Client: The target is bacterial 2,3,4,5-tetrahydropyridine-2,6-dicarboxylate N-acetyltransferase.

Target sequence: MLDYDNIPARIEPGAIIRDQVVIGQNAVIMMGATINIGAEIGEASMIDMGAVLGGRALVGKHSHIGANAVLAGVVEPASAQPVRVGDNVLVGAGAVIIEGVQVGDNAVVAAGAIVTDDVPANTVVAGVPAKVIKTLDDQTKSKTALVDALRQLD

Starting minibinder: GYTEEELELMELFAEASEEFDEAEEEIAREYEENGDVSDEALETLFEAKENYEYLFFRLFFAQ

Backbone model:
Amino acid sequence: MLDYDNIPARIEPGAIIRDQVVIGQNAVIMMGATINIGAEIGEASMIDMGAVLGGRALVGKHSHIGANAVLAGVVEPASAQPVRVGDNVLVGAGAVIIEGVQVGDNAVVAAGAIVTDDVPANTVVAGVPAKVIKTLDDQTKSKTALVDALRQLD
Amino acid sequence: GYTEEELELMELFAEASEEFDEAEEEIAREYEENGDVSDEALETLFEAKENYEYLFFRLFFAQ
Repeated sequence: MLDYDNIPARIEPGAIIRDQVVIGQNAVIMMGATINIGAEIGEASMIDMGAVLGGRALVGKHSHIGANAVLAGVVEPASAQPVRVGDNVLVGAGAVIIEGVQVGDNAVVAAGAIVTDDVPANTVVAGVPAKVIKTLDDQTKSKTALVDALRQLD
Repeated sequence: GYTEEELELMELFAEASEEFDEAEEEIAREYEENGDVSDEALETLFEAKENYEYLFFRLFFAQ
């Protein structure tokens, strides 16, 4: 039994997925996305059109990597820290996350931002270079409840 | 060809895609103008993203 034979992930035409990539259940890899060696994508996350996940990049559960966004890669040395995007994160279209950056859970990276430093959980960052511009409160809780409600309608 | 239901979902998905783009543009506009972002713009962004993802799943998984 191959590791992936019961995983309901959807991989769109034109996506390029290299060796040692792990893709969780219900994940979506959209048209033209490029997933480099060793990257991991958690359950129910969406890698939008043309996004690039560099070597060993890590994306948690229920996160959205926006169209043409780039998570920088690191393959060597093995001890180097890969980019990590946590759970329930939105990385906006065209954003770039520089090598080694850790993006905390529930964060929002605005479209087009260039993220050069770690992003604390529950914050919004924007700009070039990206800066924290807001801390999220009850919105994360409210959006989680909305997602659950929408899924129950099915 | 596509069924009527499939065509309706495709139209809704296209609208959701535009709304998601517009919500991201509004965040950028507010940041450029004010250096911050309103709660309302963020709420719209989250709802647009969730609707976009939901309709994509409906189009490809709930057929």

Consultant: Every structure and binding effect here is a computer prediction, not a measurement.

Client: In the first round, binder Phe60 on helix 2 rests against target Arg10. Is F60W an upgrade for binding?

Consultant: Yes, a predicted upgrade, and this becomes the parent, the design that substitutions are made on and compared with. Trp60 still meets target Arg10, but the pose shifts, bringing binder Phe46, Glu50 and Phe61 against target Thr140, Thr144 and Tyr4, respectively. The broader ring may suit arginine's flat, charged end.

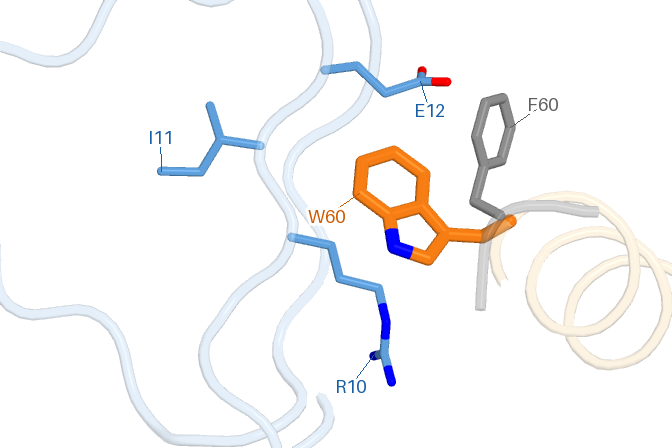
F60W beside target Arg10 and Glu12, with the old side chain gray, the new one orange and target residues blue. In every panel, a dashed line is a polar contact in that particular model; a bond that most other predictions lack is treated as absent in the text.

Client: Binder Phe46, midway along helix 2, contacts target Val108, Thr140, Lys141 and Ser142. Would F46Q be worth keeping?

Consultant: No, predicted binding declines sharply. Glutamine only grazes target Val108, and a polar amide probably cannot replace the ring's nonpolar surface.

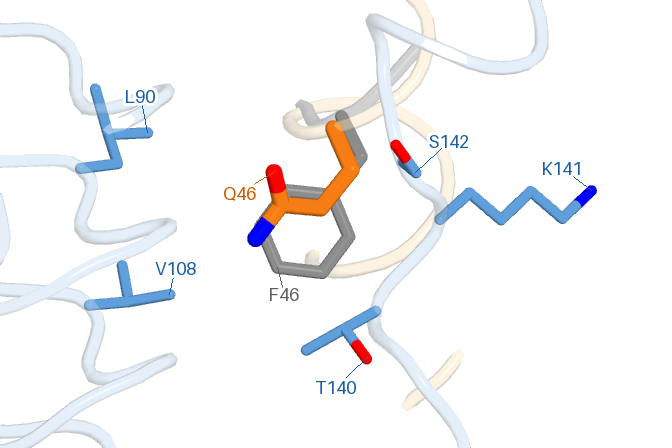
F46Q with target Leu90, Val108 and Thr140.

Client: Near the binder's C-terminus, Phe61 touches target Leu2, Tyr4 and Ile7. F61M would impair recognition, true?

Consultant: Not true; modelled recognition stays steady. Methionine finds target Arg10, Asn26 and Val28, and binder Trp60 gains a backbone hydrogen bond with that arginine. This may offset packing lost by binder Glu50 and Phe57. The parent stays.

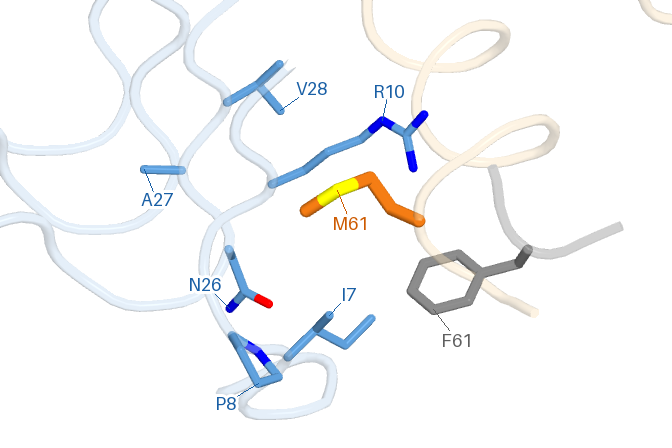
F61M near target Arg10, Asn26 and Val28, with the old binder laid onto the new pose.

Client: Binder Glu24, on helix 1, hydrogen-bonds to the target's Ala93 backbone and touches its Ala111. Binder Tyr54 has no steady partner, and Trp60 meets target Arg10. Does combining E24Q, Y54D and W60Y improve or worsen binding?

Consultant: It worsens predicted binding. Gln24 keeps the hydrogen bond but loses target Ala111, Asp54 stays free, and Tyr60 still meets target Arg10. Binder Glu50 also leaves target Thr144. Reduced packing may be responsible, but this round isolates no single substitution.

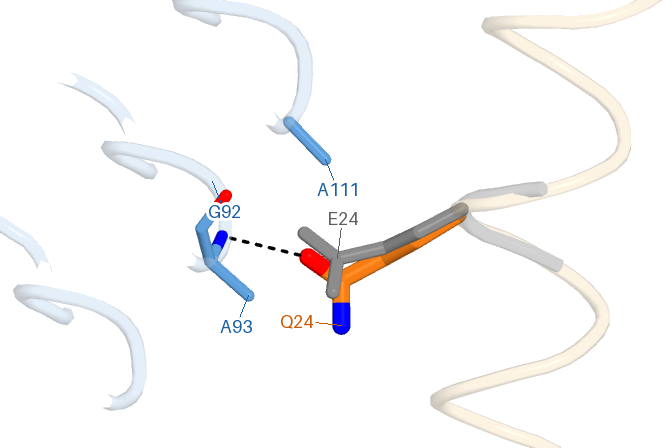
E24Q with target Gly92, Ala93 and Ala111.

Client: Back to binder Phe46, lying against target Val108 and Thr140 through Ser142. Is F46L an upgrade over the parent?

Consultant: No, it is predicted to be a sideways move. Leucine only brushes target Leu90, Val108 and Thr140, and binder Phe61 loses target Tyr4. However, binder Leu42 gains target Val108 and Leu136, so neighboring hydrophobic packing may compensate.

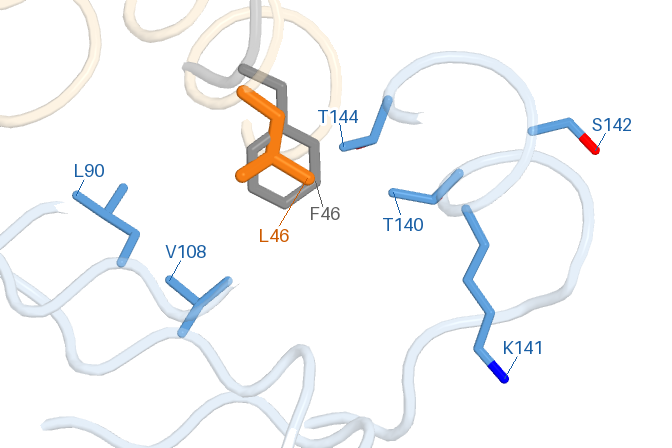
F46L among target Leu90, Val108 and Thr140.

Client: Binder Asp39, early in helix 2, forms a salt bridge with target Lys134 and touches target Thr140. Would D39N be worth adopting?

Consultant: Not especially; computed binding barely changes. Asparagine hardly reaches either residue, and binder Phe61 loses target Tyr4. The salt bridge appears dispensable.

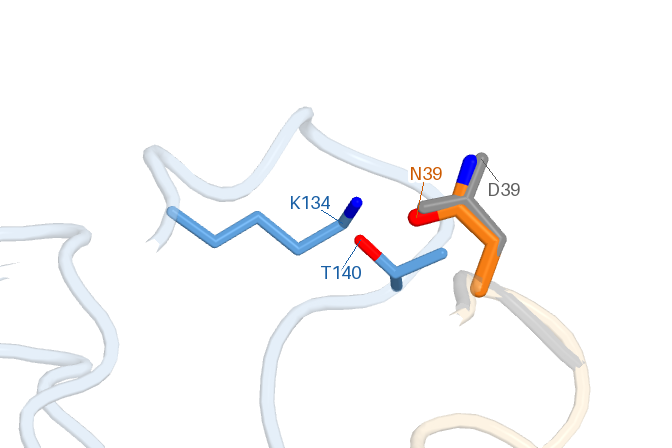
D39N beside target Lys134 and Thr140.

Client: Take D39N, E50I and E53H together. Besides that salt bridge, binder Glu50 hydrogen-bonds to the backbone of target Thr144, while binder Glu53 touches target Met46 and hydrogen-bonds to target His64. Recognition would suffer, true?

Consultant: True, and severely in the prediction. The pose shifts, Asn39 and Ile50 make only glancing contacts, and His53 lies against target Met46 and Leu146. Since D39N alone is neutral, losing both glutamates' hydrogen bonds may be what matters, though the combination leaves this open.

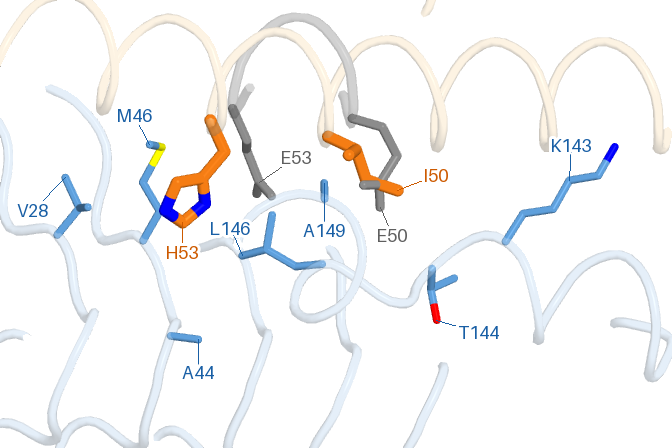
E53H and E50I with target Met46, Thr144 and Leu146.

Client: Binder Asp36, in the loop, skims target Ile133. Binder Glu50 bonds to target Thr144 near the target's like-charged Asp148, and binder Tyr54 is free. Do D36F, E50D and Y54L improve or worsen binding?

Consultant: Neither; the prediction looks neutral. Phe36 skims target Ile133, Asp50 grazes target Lys143, and Leu54 has no stable contact. Apparently the Glu50 hydrogen bond is not essential.

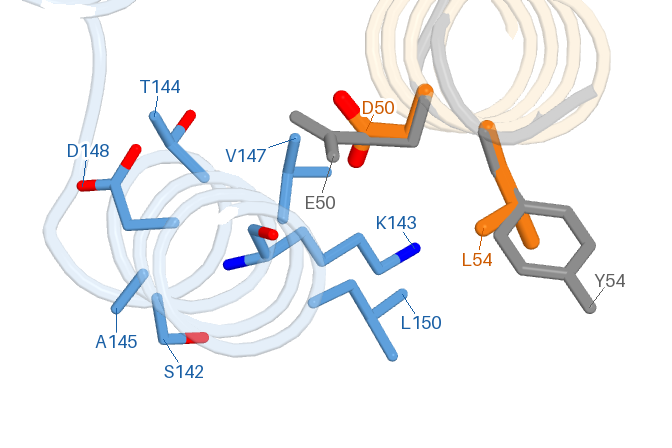
E50D and Y54L with target Lys143, Thr144 and Asp148.

Client: Is E24V an upgrade, given that binder Glu24 contacts target Ala111 and bonds to the target's Ala93 backbone?

Consultant: No, it is a large predicted downgrade. No reliable pose emerges, so there are no new contacts to interpret. Valine's side chain cannot hydrogen-bond and is a poor helix former, and either could contribute.

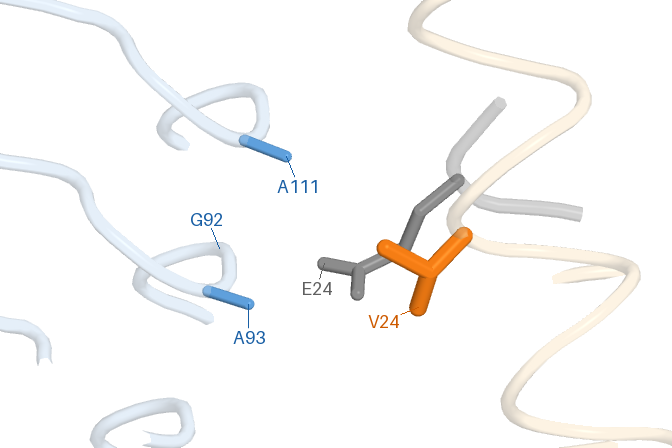
E24V with target Gly92, Ala93 and Ala111.

Client: Would F46K be worth keeping, in place of the binder ring that covers target Val108 and Thr140?

Consultant: No, modelled binding declines. Lysine makes no lasting contact, and binder Glu50 loses target Thr144. Alongside the glutamine and leucine results, this suggests the site prefers a hydrophobic side chain.

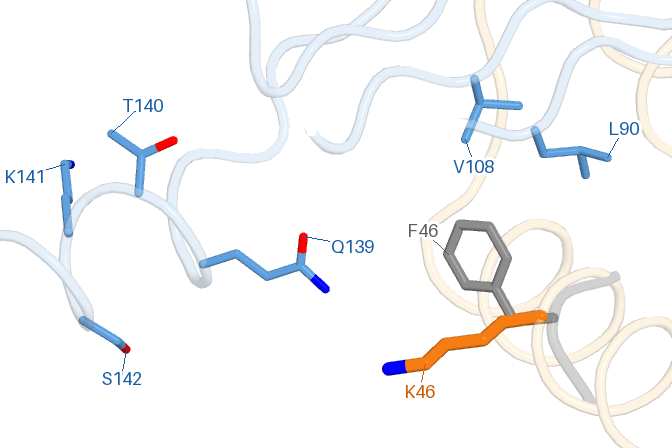
F46K with target Leu90, Val108 and Thr140.

Client: Binder Ala28, on helix 1, has no steady contact. On helix 2, Lys49 touches target His64 and Leu90, and Phe56 touches target Glu12, Val28, Met30 and Met46. Together, A28N, K49N and F56Y would impair recognition, true?

Consultant: Not true; predicted recognition improves, and all three join Trp60 in the new parent. Asn28 hydrogen-bonds to the backbone of target Ala111, and Asn49 to target His64. Tyr56 keeps the ring's packing and adds hydrogen bonds to target Arg10 and Glu12. These bonds plausibly outweigh the losses, which include binder Glu53's bond to target His64, but no substitution can take the credit alone.

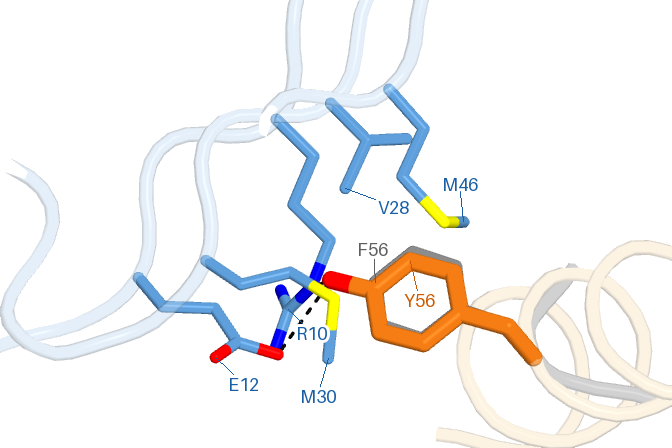
F56Y among target Arg10, Glu12, Val28, Met30 and Met46.

Client: Binder Glu24 still holds target Ala93 and Ala111. Can you tell me whether E24Q alone improves or worsens binding?

Consultant: Neither; it is computed to be neutral. Glutamine preserves both contacts, and binder Glu53 regains its bond to target His64. Reach and hydrogen bonding seem to matter more here than charge.

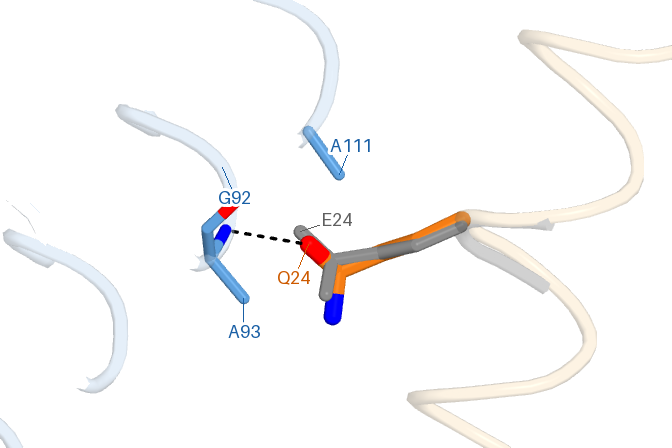
E24Q beside target Ala93 and Ala111.

Client: Suppose that same E24Q comes with F57K and F61M. Binder Phe57 touches target Val28, and binder Phe61 touches target Tyr4 and Ile7. Is that an upgrade?

Consultant: No, a sideways move in the model. Gln24 keeps its contacts, Lys57 only brushes the target, and Met61 settles on target Arg10, Asn26 and Val28, perhaps covering for the lost Phe57 ring.

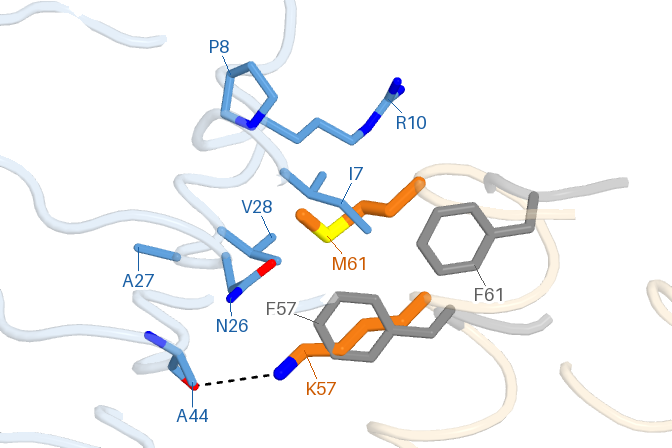
F61M and F57K near target Arg10, Asn26 and Val28, with the old binder laid onto the new pose.

Client: Binder Glu32, on helix 1, has no stable target contact. Would E32A be worth adopting?

Consultant: Not especially; expected binding barely changes. Alanine makes no steady contact either, presumably because this position lies outside the interface.

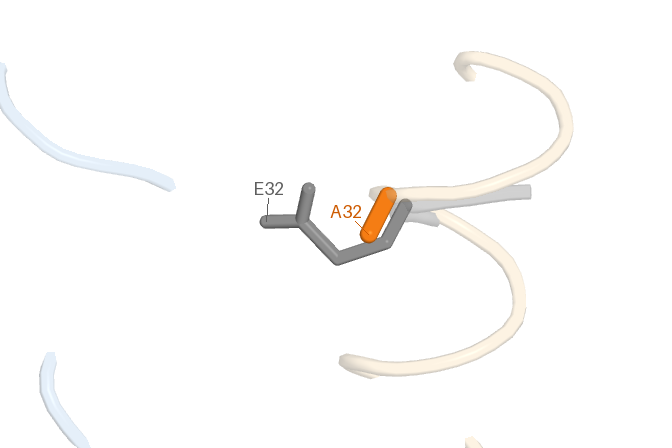
E32A, with no target residue close enough to draw.

Client: Binder Phe61 sits against target Tyr4 and Ile7. F61M alone would impair this parent's recognition, true?

Consultant: Not true; predicted recognition holds steady. Methionine again moves to target Arg10, Asn26 and Val28, apparently trading one patch for a comparable one.

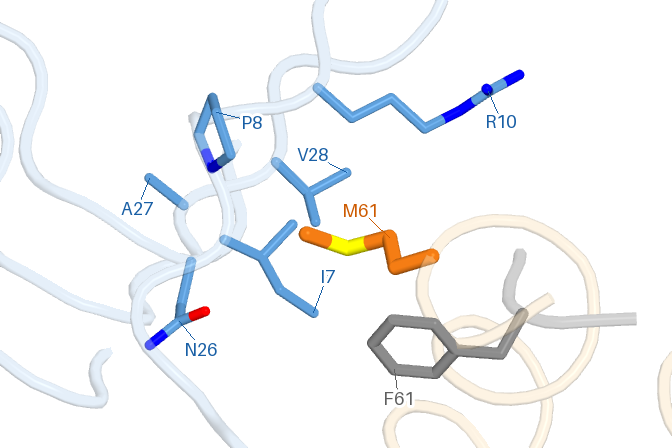
F61M near target Ile7, Arg10 and Val28, with the old binder laid onto the new pose.

Client: Binder Tyr54, on helix 2, still lacks a steady partner. Does Y54D alone improve or worsen binding?

Consultant: Neither, by prediction, and aspartate finds no partner. With E24Q also neutral, W60Y becomes the likeliest cause of their earlier joint decline, although that was on a different parent.

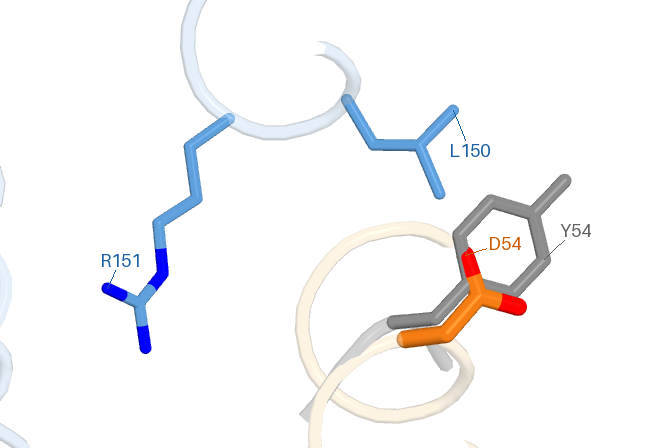
Y54D with target Leu150 and Arg151.

Client: Binder Val37, in the loop, touches target Ile133 and Lys134, with a backbone hydrogen bond to the latter. Binder Asn49 bonds to target His64, and Trp60 covers target Ile7 and Arg10. Are V37Y, N49V and W60Q together an upgrade?

Consultant: No, a steep predicted downgrade. Tyr37 keeps the loop contacts and adds target Val124, Val49 touches target His64 without bonding, and Gln60 hydrogen-bonds to target Arg10. The pose shifts, and binder Leu42 loses target Val124 and Lys134. Crowding at the loop, the lost bond or the missing tryptophan ring could each contribute.

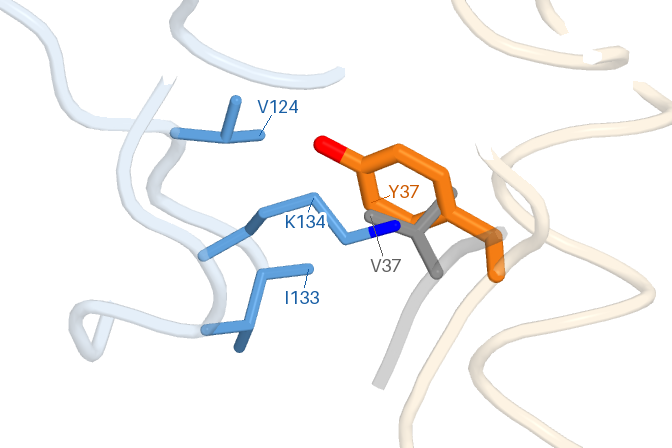
V37Y with target Val124, Ile133 and Lys134.

Client: Binder Phe13, on helix 1, has no steady contact. Binder Tyr52 lies on target Met46 and His64 and bonds to target Asp48, while Tyr56 spans target Arg10, Glu12, Val28, Met30 and Met46. F13R, Y52A and Y56R would impair recognition, true?

Consultant: True, modelled recognition is greatly impaired. Arg13 grazes target Met30, and Ala52 loses contact. Arg56 keeps target Met30 and Met46 and forms a salt bridge with target Asp48, which probably cannot repay the loss of two rings and their hydrogen bonds.

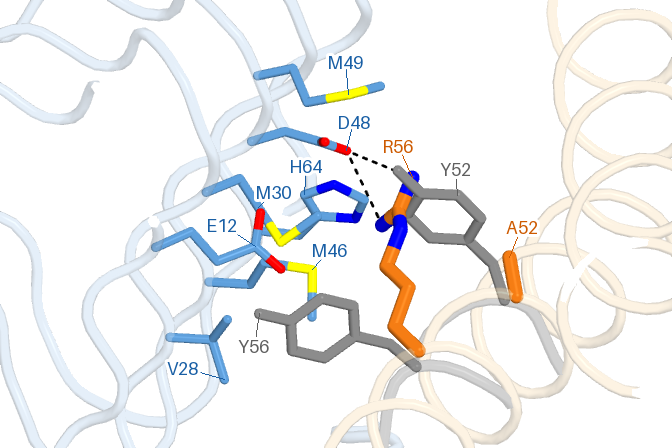
Y56R and Y52A with target Glu12, Met30, Met46, Asp48 and His64.

Client: Does E24T improve or worsen binding, where binder Glu24 bonds to the target's Ala93 backbone and touches its Ala111?

Consultant: It worsens predicted binding greatly. Threonine still touches target Ala111 but loses the hydrogen bond. Like valine it is short and branched, so it probably lacks the reach of glutamate or glutamine.

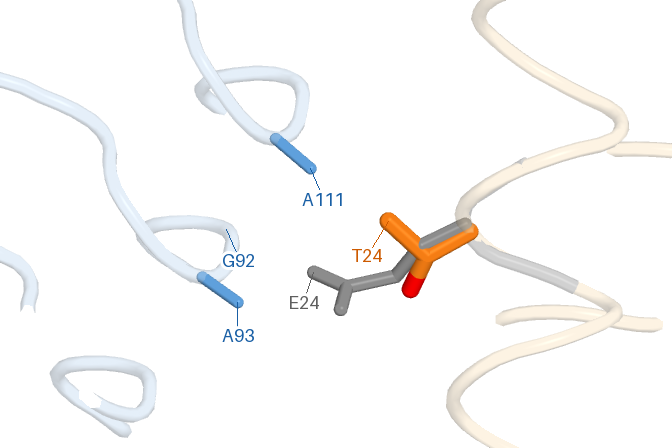
E24T with target Gly92, Ala93 and Ala111.

Client: Which design is best overall?

Consultant: The one carrying F60W, A28N, K49N and F56Y. It is predicted to bind far better than the start, with a confidently modelled interface.

Final sequence: GYTEEELELMELFAEASEEFDEAEEEINREYEENGDVSDEALETLFEANENYEYLYFRLWFAQ

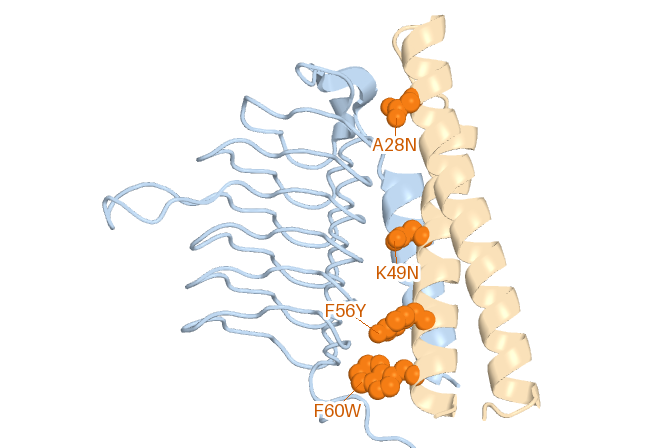
The final complex, with the target pale blue, the binder pale orange and side chains that differ from the start as orange spheres.

Client: What does this target want from a binder?

Consultant: The predictions favor a largely aromatic face on helix 2: Trp60 against target Arg10, a hydrophobic Phe or Leu at 46 near target Val108, and Tyr52 and Tyr56, which pack around target Met46 while hydrogen-bonding to charged neighbors. On helix 1, they favor a long polar Glu or Gln at 24, reaching the target's Ala93 backbone. Binder Asn28 and Asn49 add hydrogen bonds to target Ala111 and His64, although the evidence for them, as for both tyrosines, comes only from combined substitutions.

Binder positions 32, 39, 54 and 61 tolerate the single substitutions tried. The predictions argue against short, branched residues at 24, polar or charged ones at 46, and combinations that strip out both tyrosines, even when a new salt bridge forms.